A tryptophan close to the N terminus was the most distinctive residue of this site, a broad aromatic side chain surrounded by several residues of the starting binder. It belonged to the target, a glutaredoxin domain-containing protein from the yeast family Debaryomycetaceae, and the binder was a minibinder of 74 residues.

Target sequence: MFEWITSWFQAEPVPIEIKTDIDHTVNSNKVVVYSKTYCPYCSSTKSLFENLKVPNVKVVELNLLNKGSLIQRGLYEKTGQNTVPNIFINQKHVGGNSDLQALNAQGKLKQLLE

Starting binder sequence: SLSRRERERFRNKYLNKFKRKLGGRFNEFAEQMFYDFMYRALQEYGGLDEEEFERILDEAFDLFVENFKRKYLQ

That tryptophan, Trp4, formed a hydrophobic patch with the target's Phe2, Trp8 and Phe9, which faced the binder's second and third helices. The second helix continued across a more polar surface that included the target's Lys36, Tyr38, Tyr41 and Asn82 to Val84. All structures and binding effects described here were a model's plausible estimates, and none was measured. Each variant was made from the best design so far and compared with it, and mutations always refer to the binder.

## Variant 1: Met33Ile

Given Met33Ile, predicted binding dropped. Met33, in the second helix, had rested against the target's Trp8 and Phe9, whereas isoleucine only grazed them. Isoleucine is hydrophobic too, but it is shorter and branches near the backbone, so it probably lacked the reach. A new contact between the binder's Phe37 and the target's Ile5 did not compensate, and methionine stayed.

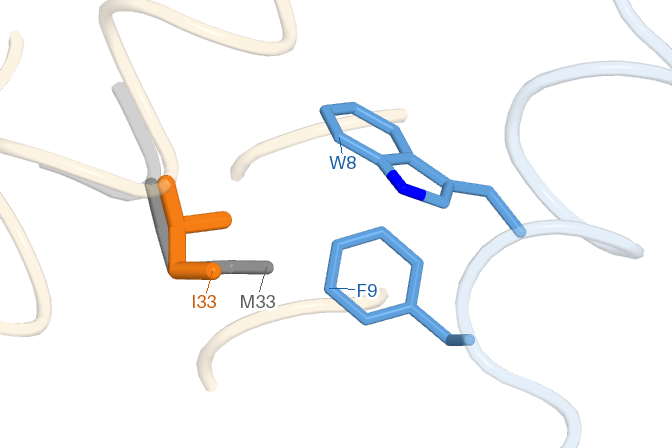
Met33Ile beside the target's Trp8 and Phe9, with the old side chain in gray, the new one in orange and target residues in blue. Here and below, any dashes link polar atoms that lie close in one sampled model; some don't hold up in repeat predictions, and the text doesn't count them.

## Variant 2: Asp36Glu

With Asp36Glu, modelled binding was diminished. This second-helix aspartate had packed against the target's Trp8 and Lys36, formed a salt bridge with that lysine and hydrogen-bonded to Tyr38. Glutamate kept the salt bridge and the bonding to Tyr38 but lost the packing against Lys36, while the binder's Arg40 gained contacts with the target's Trp8 and Ser69. The contacts did not clearly explain the decline, though the longer acid may have fitted less comfortably. Aspartate was retained.

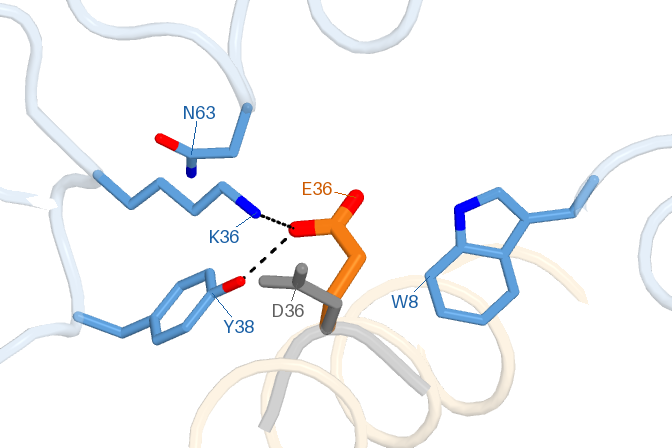
Asp36Glu with the target's Trp8, Lys36, Tyr38 and Asn63.

## Variant 3: Glu31Met

The Glu31Met variant showed essentially unchanged predicted binding. Glu31, in the second helix, had made a hydrogen bond to the target's Tyr41, a residue that methionine hardly reached. The binder's Phe37 again picked up the target's Ile5. The hydrogen bond may have been worth little, as is common where water competes for both partners. The mutation was not carried forward.

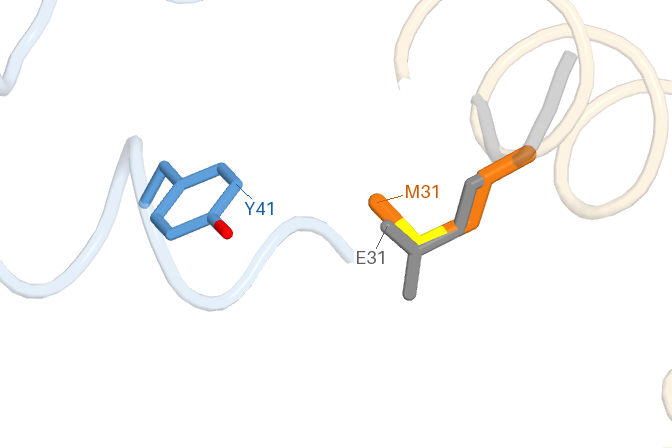
Glu31Met next to the target's Tyr41.

## Variant 4: Ala60Leu

Computed binding fell with Ala60Leu. Ala60, in the third helix, had touched the target's Phe2, and leucine reached Trp4 as well. However, the binder's Ala41 and Glu44 lost their packing against Trp4, and its Tyr45 lost a hydrogen bond to the same ring. The extra bulk probably crowded a space that the tryptophan already filled, so alanine remained.

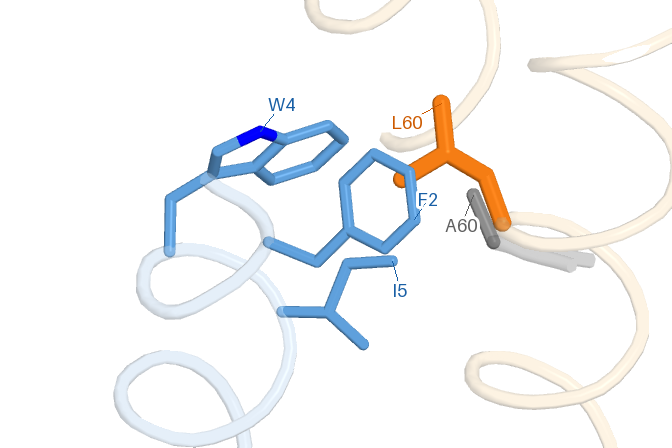
Ala60Leu among the target's Phe2, Trp4 and Ile5.

## Variant 5: Arg40Gln + Asp49Ser

Arg40Gln + Asp49Ser enhanced predicted binding. In the second helix, Arg40 had lain against the target's Trp4, and glutamine contacted both Trp4 and Trp8. Position 49, in a binder loop, had no lasting target contact before or after. Elsewhere, the binder's Glu31 gained packing against the target's Tyr41, and its Met33 lost Trp8.

A shorter, neutral side chain may have suited the two tryptophans, but the mutations were never tested apart, so neither could be given the credit. Both entered the best design so far.

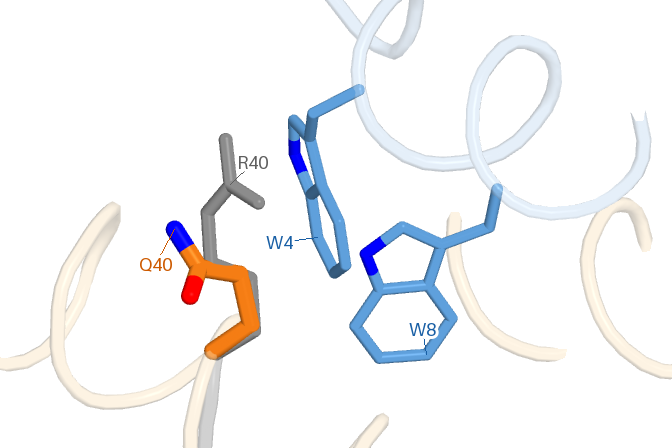
Arg40Gln beside the target's Trp4 and Trp8.

## Variant 6: Asn67Leu

The Asn67Leu variant showed better modelled binding. Asn67, in the third helix, had placed a polar amide against the target's Phe9. Leucine kept that contact and added Thr6, although the binder's Leu63 gave up Thr6 and its Tyr45 stopped packing against the target's Met1. A nonpolar side chain probably made a better neighbor for the phenyl ring, since an amide sheds water at a cost. Leu67 joined the best design so far.

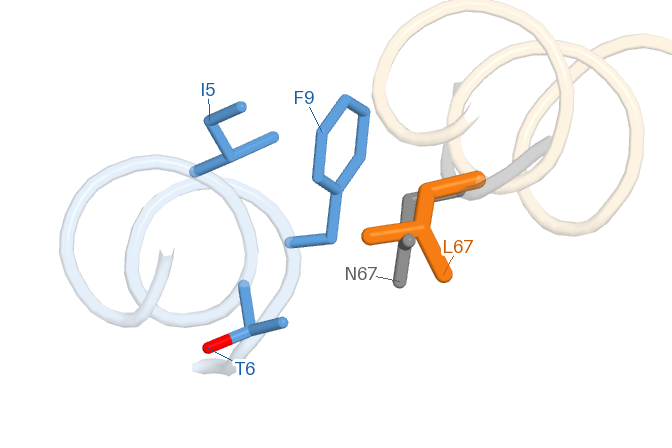
Asn67Leu with the target's Ile5, Thr6 and Phe9.

## Variant 7: Gln32Ser

Given Gln32Ser, predicted binding dropped sharply. From the second helix, Gln32 had packed against the target's Thr83 and Val84 and hydrogen-bonded to the Val84 backbone. Serine merely brushed Val84. Both side chains are polar, but serine was apparently too short to reach the backbone or fill the space along this loop. Glutamine was kept.

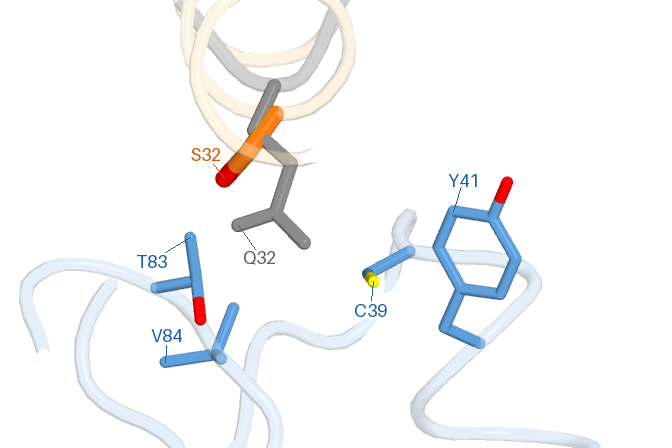
Gln32Ser with the target's Cys39, Tyr41, Thr83 and Val84.

## Variant 8: Phe29Ser

Phe29Ser diminished computed binding. The ring of Phe29, in the second helix, had lain against the target's Asn82, and serine replaced that packing with a hydrogen bond to the same residue. A small polar contact was presumably worth less than the surface the ring had covered, and the mutation was set aside.

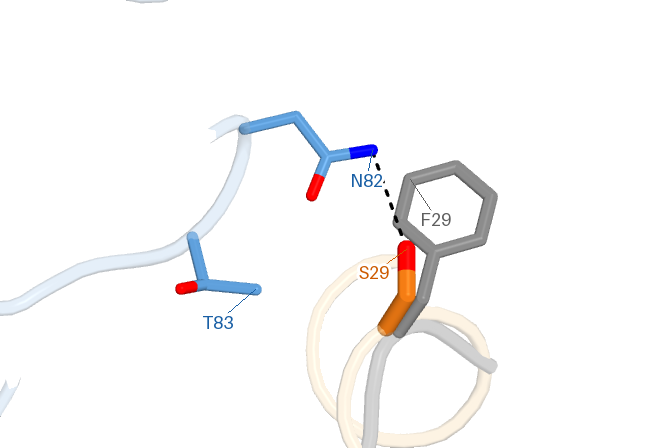
Phe29Ser beside the target's Asn82 and Thr83.

## Variant 9: Gln43Met

The Gln43Met variant showed about the same predicted binding. Although position 43 lay in the second helix, neither glutamine nor methionine made a persistent contact with the target. The added hydrophobic surface seemingly had nothing to bury itself against, and Gln43 stayed.

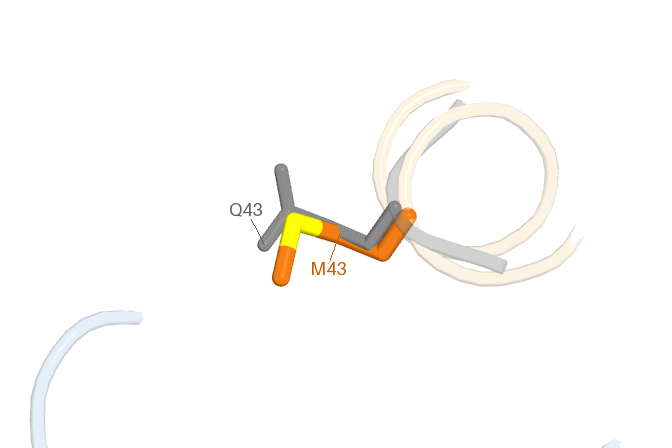
Gln43Met, with no target residue near enough to be drawn.

## Variant 10: Lys71Glu

Modelled binding stayed level with Lys71Glu. Near the end of the third helix, Lys71 had packed against the target's Phe9 and donated a hydrogen bond to its backbone. Glutamate preserved the packing but lost the bond and reversed the charge. This suggested that neither the bond nor the positive charge mattered much here. The best design so far kept lysine.

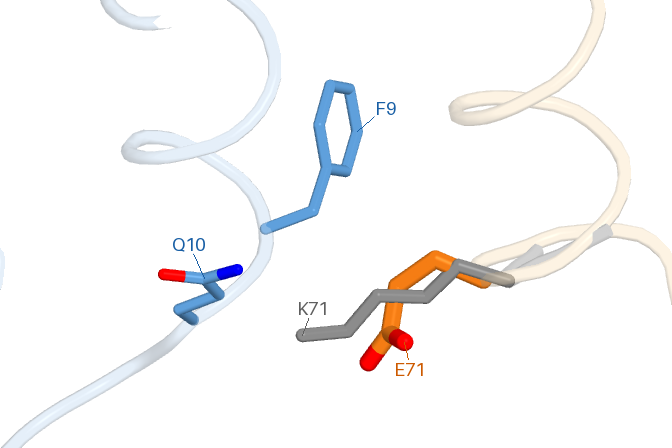
Lys71Glu near the target's Phe9 and Gln10.

## Variant 11: Tyr45Met

Tyr45Met weakened predicted binding. At the end of the second helix, Tyr45 had packed against the target's Phe2 and Trp4 and hydrogen-bonded to Trp4 and the Met1 backbone. Methionine held none of these contacts. A rigid ring with a hydroxyl probably served this mixed surface better than a flexible nonpolar chain, although the roles of ring and hydroxyl were not separated. Tyrosine remained.

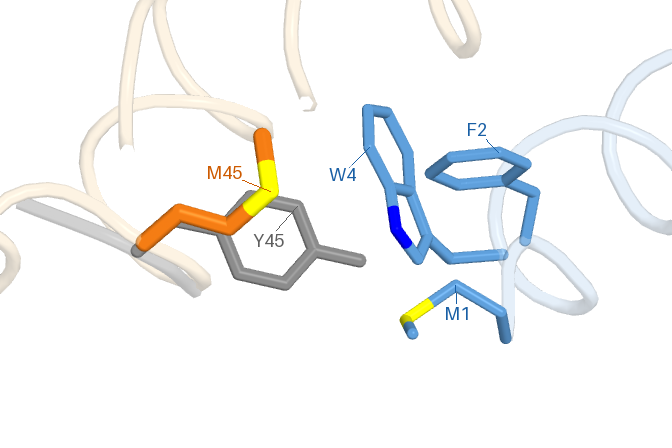
Tyr45Met with the target's Met1, Phe2 and Trp4.

## Variant 12: Ala41Tyr + Phe68Leu

The Ala41Tyr + Phe68Leu variant showed poorer computed binding. Position 41, in the second helix, still touched the target's Trp4, and position 68, in the third, still touched Phe9, so the contacts offered no explanation. Tyrosine may have been too bulky, or leucine may have covered Phe9 less well than a ring did. Neither mutation was adopted.

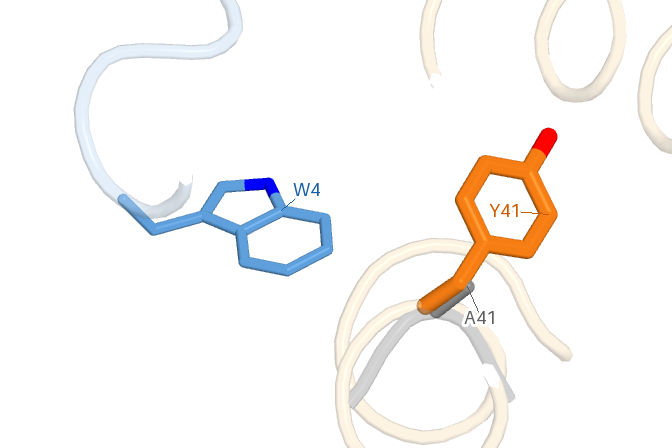
Ala41Tyr beside the target's Trp4.

## Variant 13: Tyr39Leu + Phe68Met

Given Tyr39Leu + Phe68Met, predicted binding fell steeply. Leu39, in the second helix, kept the packing against the target's Tyr38, and Met68 kept that against Phe9. The losses appeared elsewhere: the binder's Glu31 no longer hydrogen-bonded to the target's Tyr41, and its Tyr35 left the target's Pro40. Removing the rings may have shifted the helix, but the fall could not be assigned to either mutation. Both aromatic residues stayed.

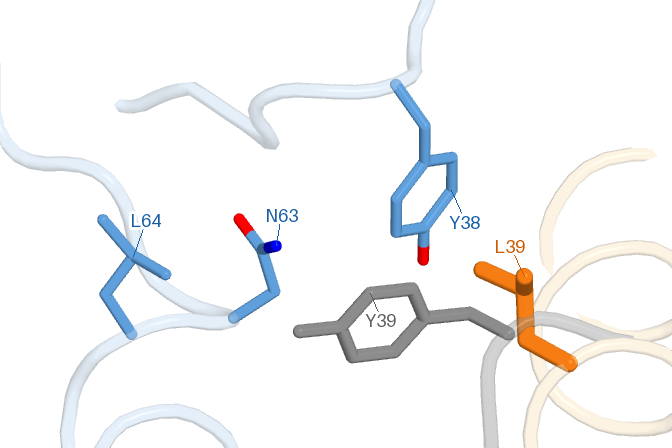
Tyr39Leu with the target's Tyr38, Asn63 and Leu64.

## Variant 14: Glu28Arg

Modelled binding was greatly diminished by Glu28Arg. Early in the second helix, Glu28 had packed against the target's Tyr41 and Thr83, and arginine retained only Tyr41. The binder again lost the Glu31 hydrogen bond to Tyr41 and the Tyr35 contact with the target's Pro40. Since Glu31Met had given up that bond without penalty, its loss was unlikely to be the whole cause. Arginine's length or opposite charge may have unsettled this end of the helix, and glutamate was retained.

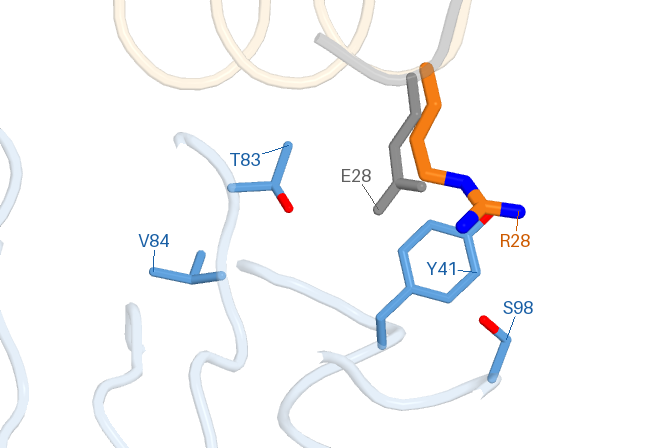
Glu28Arg with the target's Tyr41, Thr83, Val84 and Ser98.

## Variant 15: Phe37Leu

The Phe37Leu variant showed better predicted binding. Phe37, midway along the second helix, had contacted the target's Trp4 and Trp8. Leucine kept both and added Ile5, while the binder's Met33 and Phe64 regained contact with Trp8. Earlier variants had reached Ile5 without benefit, so the likelier reason was that a smaller hydrophobic side chain let its neighbors close around Trp8. Leu37 became part of the best design so far.

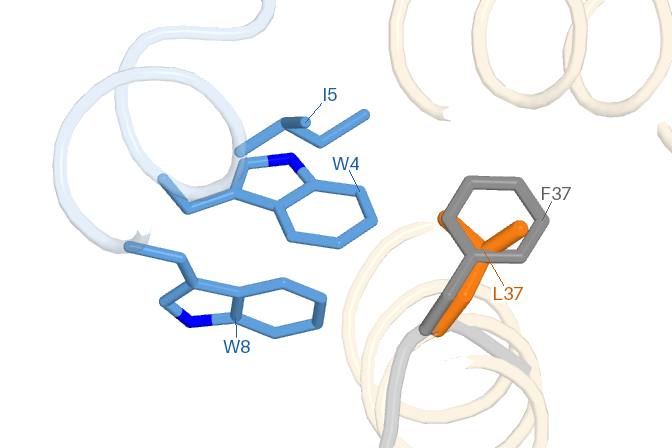
Phe37Leu among the target's Trp4, Ile5 and Trp8.

## Variant 16: Phe29Ser with Leu37 present

Given Phe29Ser in this new background, computed binding dropped. Serine once more traded packing against the target's Asn82 for a hydrogen bond, and this time the binder's Met33 also lost the target's Trp8. The repeated result supported the inference that the ring's bulk was useful here, and Phe29 stayed.

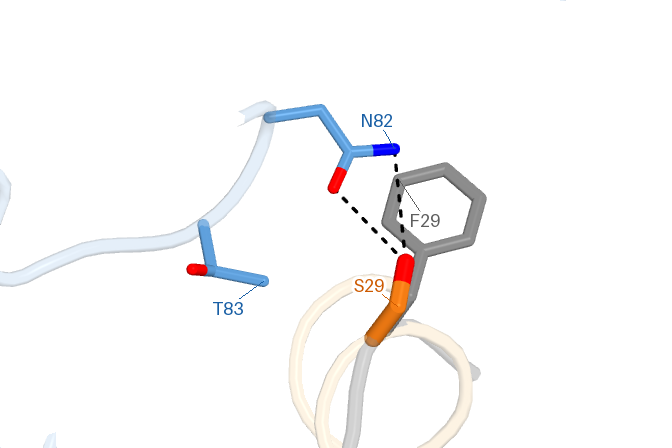
Phe29Ser next to the target's Asn82 and Thr83.

## Variant 17: Asp36Pro

Asp36Pro severely weakened predicted binding. Aspartate had contacted the target's Trp8, formed a salt bridge with Lys36 and hydrogen-bonded to Tyr38. With proline, the model could not place the binder reliably, so no new contacts could be described. Proline lacks both the charge and the backbone NH that a helix relies on, and it may have disrupted the fold as well as the interface. It was not kept.

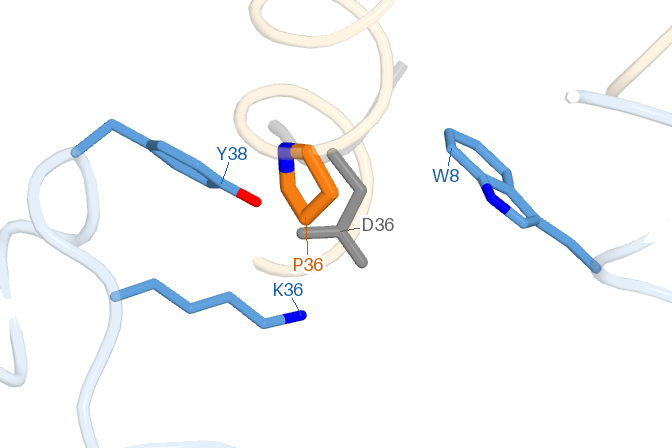
Asp36Pro laid onto the earlier design's pose, with the target's Trp8, Lys36 and Tyr38.

## Variant 18: Gln40Met

The Gln40Met variant showed little change in modelled binding. Methionine lay against the target's Trp4 and Trp8 as glutamine had, while the binder's Ala41 and Tyr45 lost their contacts with Trp4. A more hydrophobic side chain may have offset those losses, or those contacts may have been individually dispensable. Glutamine remained.

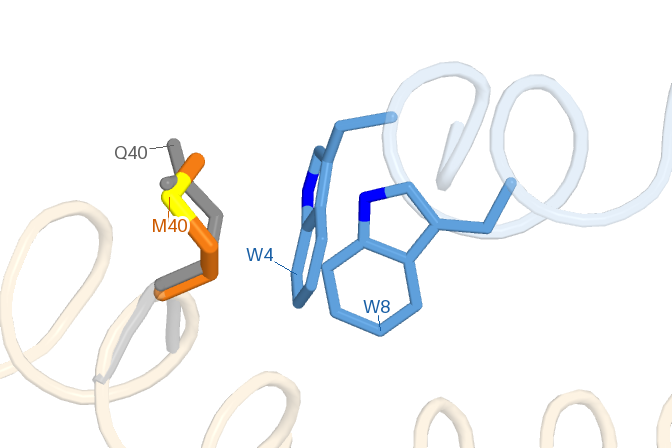
Gln40Met beside the target's Trp4 and Trp8.

## The resulting design

The best design overall was variant 15, which carried Phe37Leu + Arg40Gln + Asp49Ser + Asn67Leu. Its predicted binding was far better than that of the starting binder, and its interface was modelled with confidence.

Final binder sequence: SLSRRERERFRNKYLNKFKRKLGGRFNEFAEQMFYDLMYQALQEYGGLSEEEFERILDEAFDLFVELFKRKYLQ

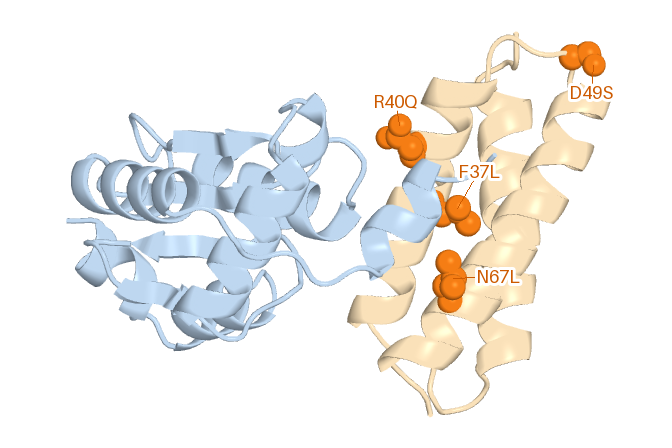
The whole final complex, with the target in pale blue, the binder in pale orange and the side chains that differ from the start as orange spheres.

## What this target wanted from a binder

Against the target's Phe2, Trp4, Trp8 and Phe9, the predictions favored hydrophobic side chains of well-matched size. In the binder, that meant a long methionine at 33, leucines at 37 and 67, a small alanine at 60 and a tyrosine at 45. Glutamine and methionine served about equally at 40. Tyr39, Ala41 and Phe68 appeared worth keeping, although they were only changed in paired mutations.

On the more polar surface, the predictions favored the binder's Gln32 for reaching the target's Val84 backbone, and its short, acidic Asp36 for pairing with the target's Lys36 and Tyr38. They also favored glutamate at binder position 28 and a phenyl ring at 29, facing the target's Tyr41 and Asn82 respectively. Binder positions 31, 43 and 71 tolerated the one substitution each received.

The largest predicted losses argued against shortening Gln32, placing proline at 36 or arginine at 28, and replacing the rings at 39 and 68 together. The more moderate losses argued against added bulk at 60 and against trading the packing at 29 for a hydrogen bond.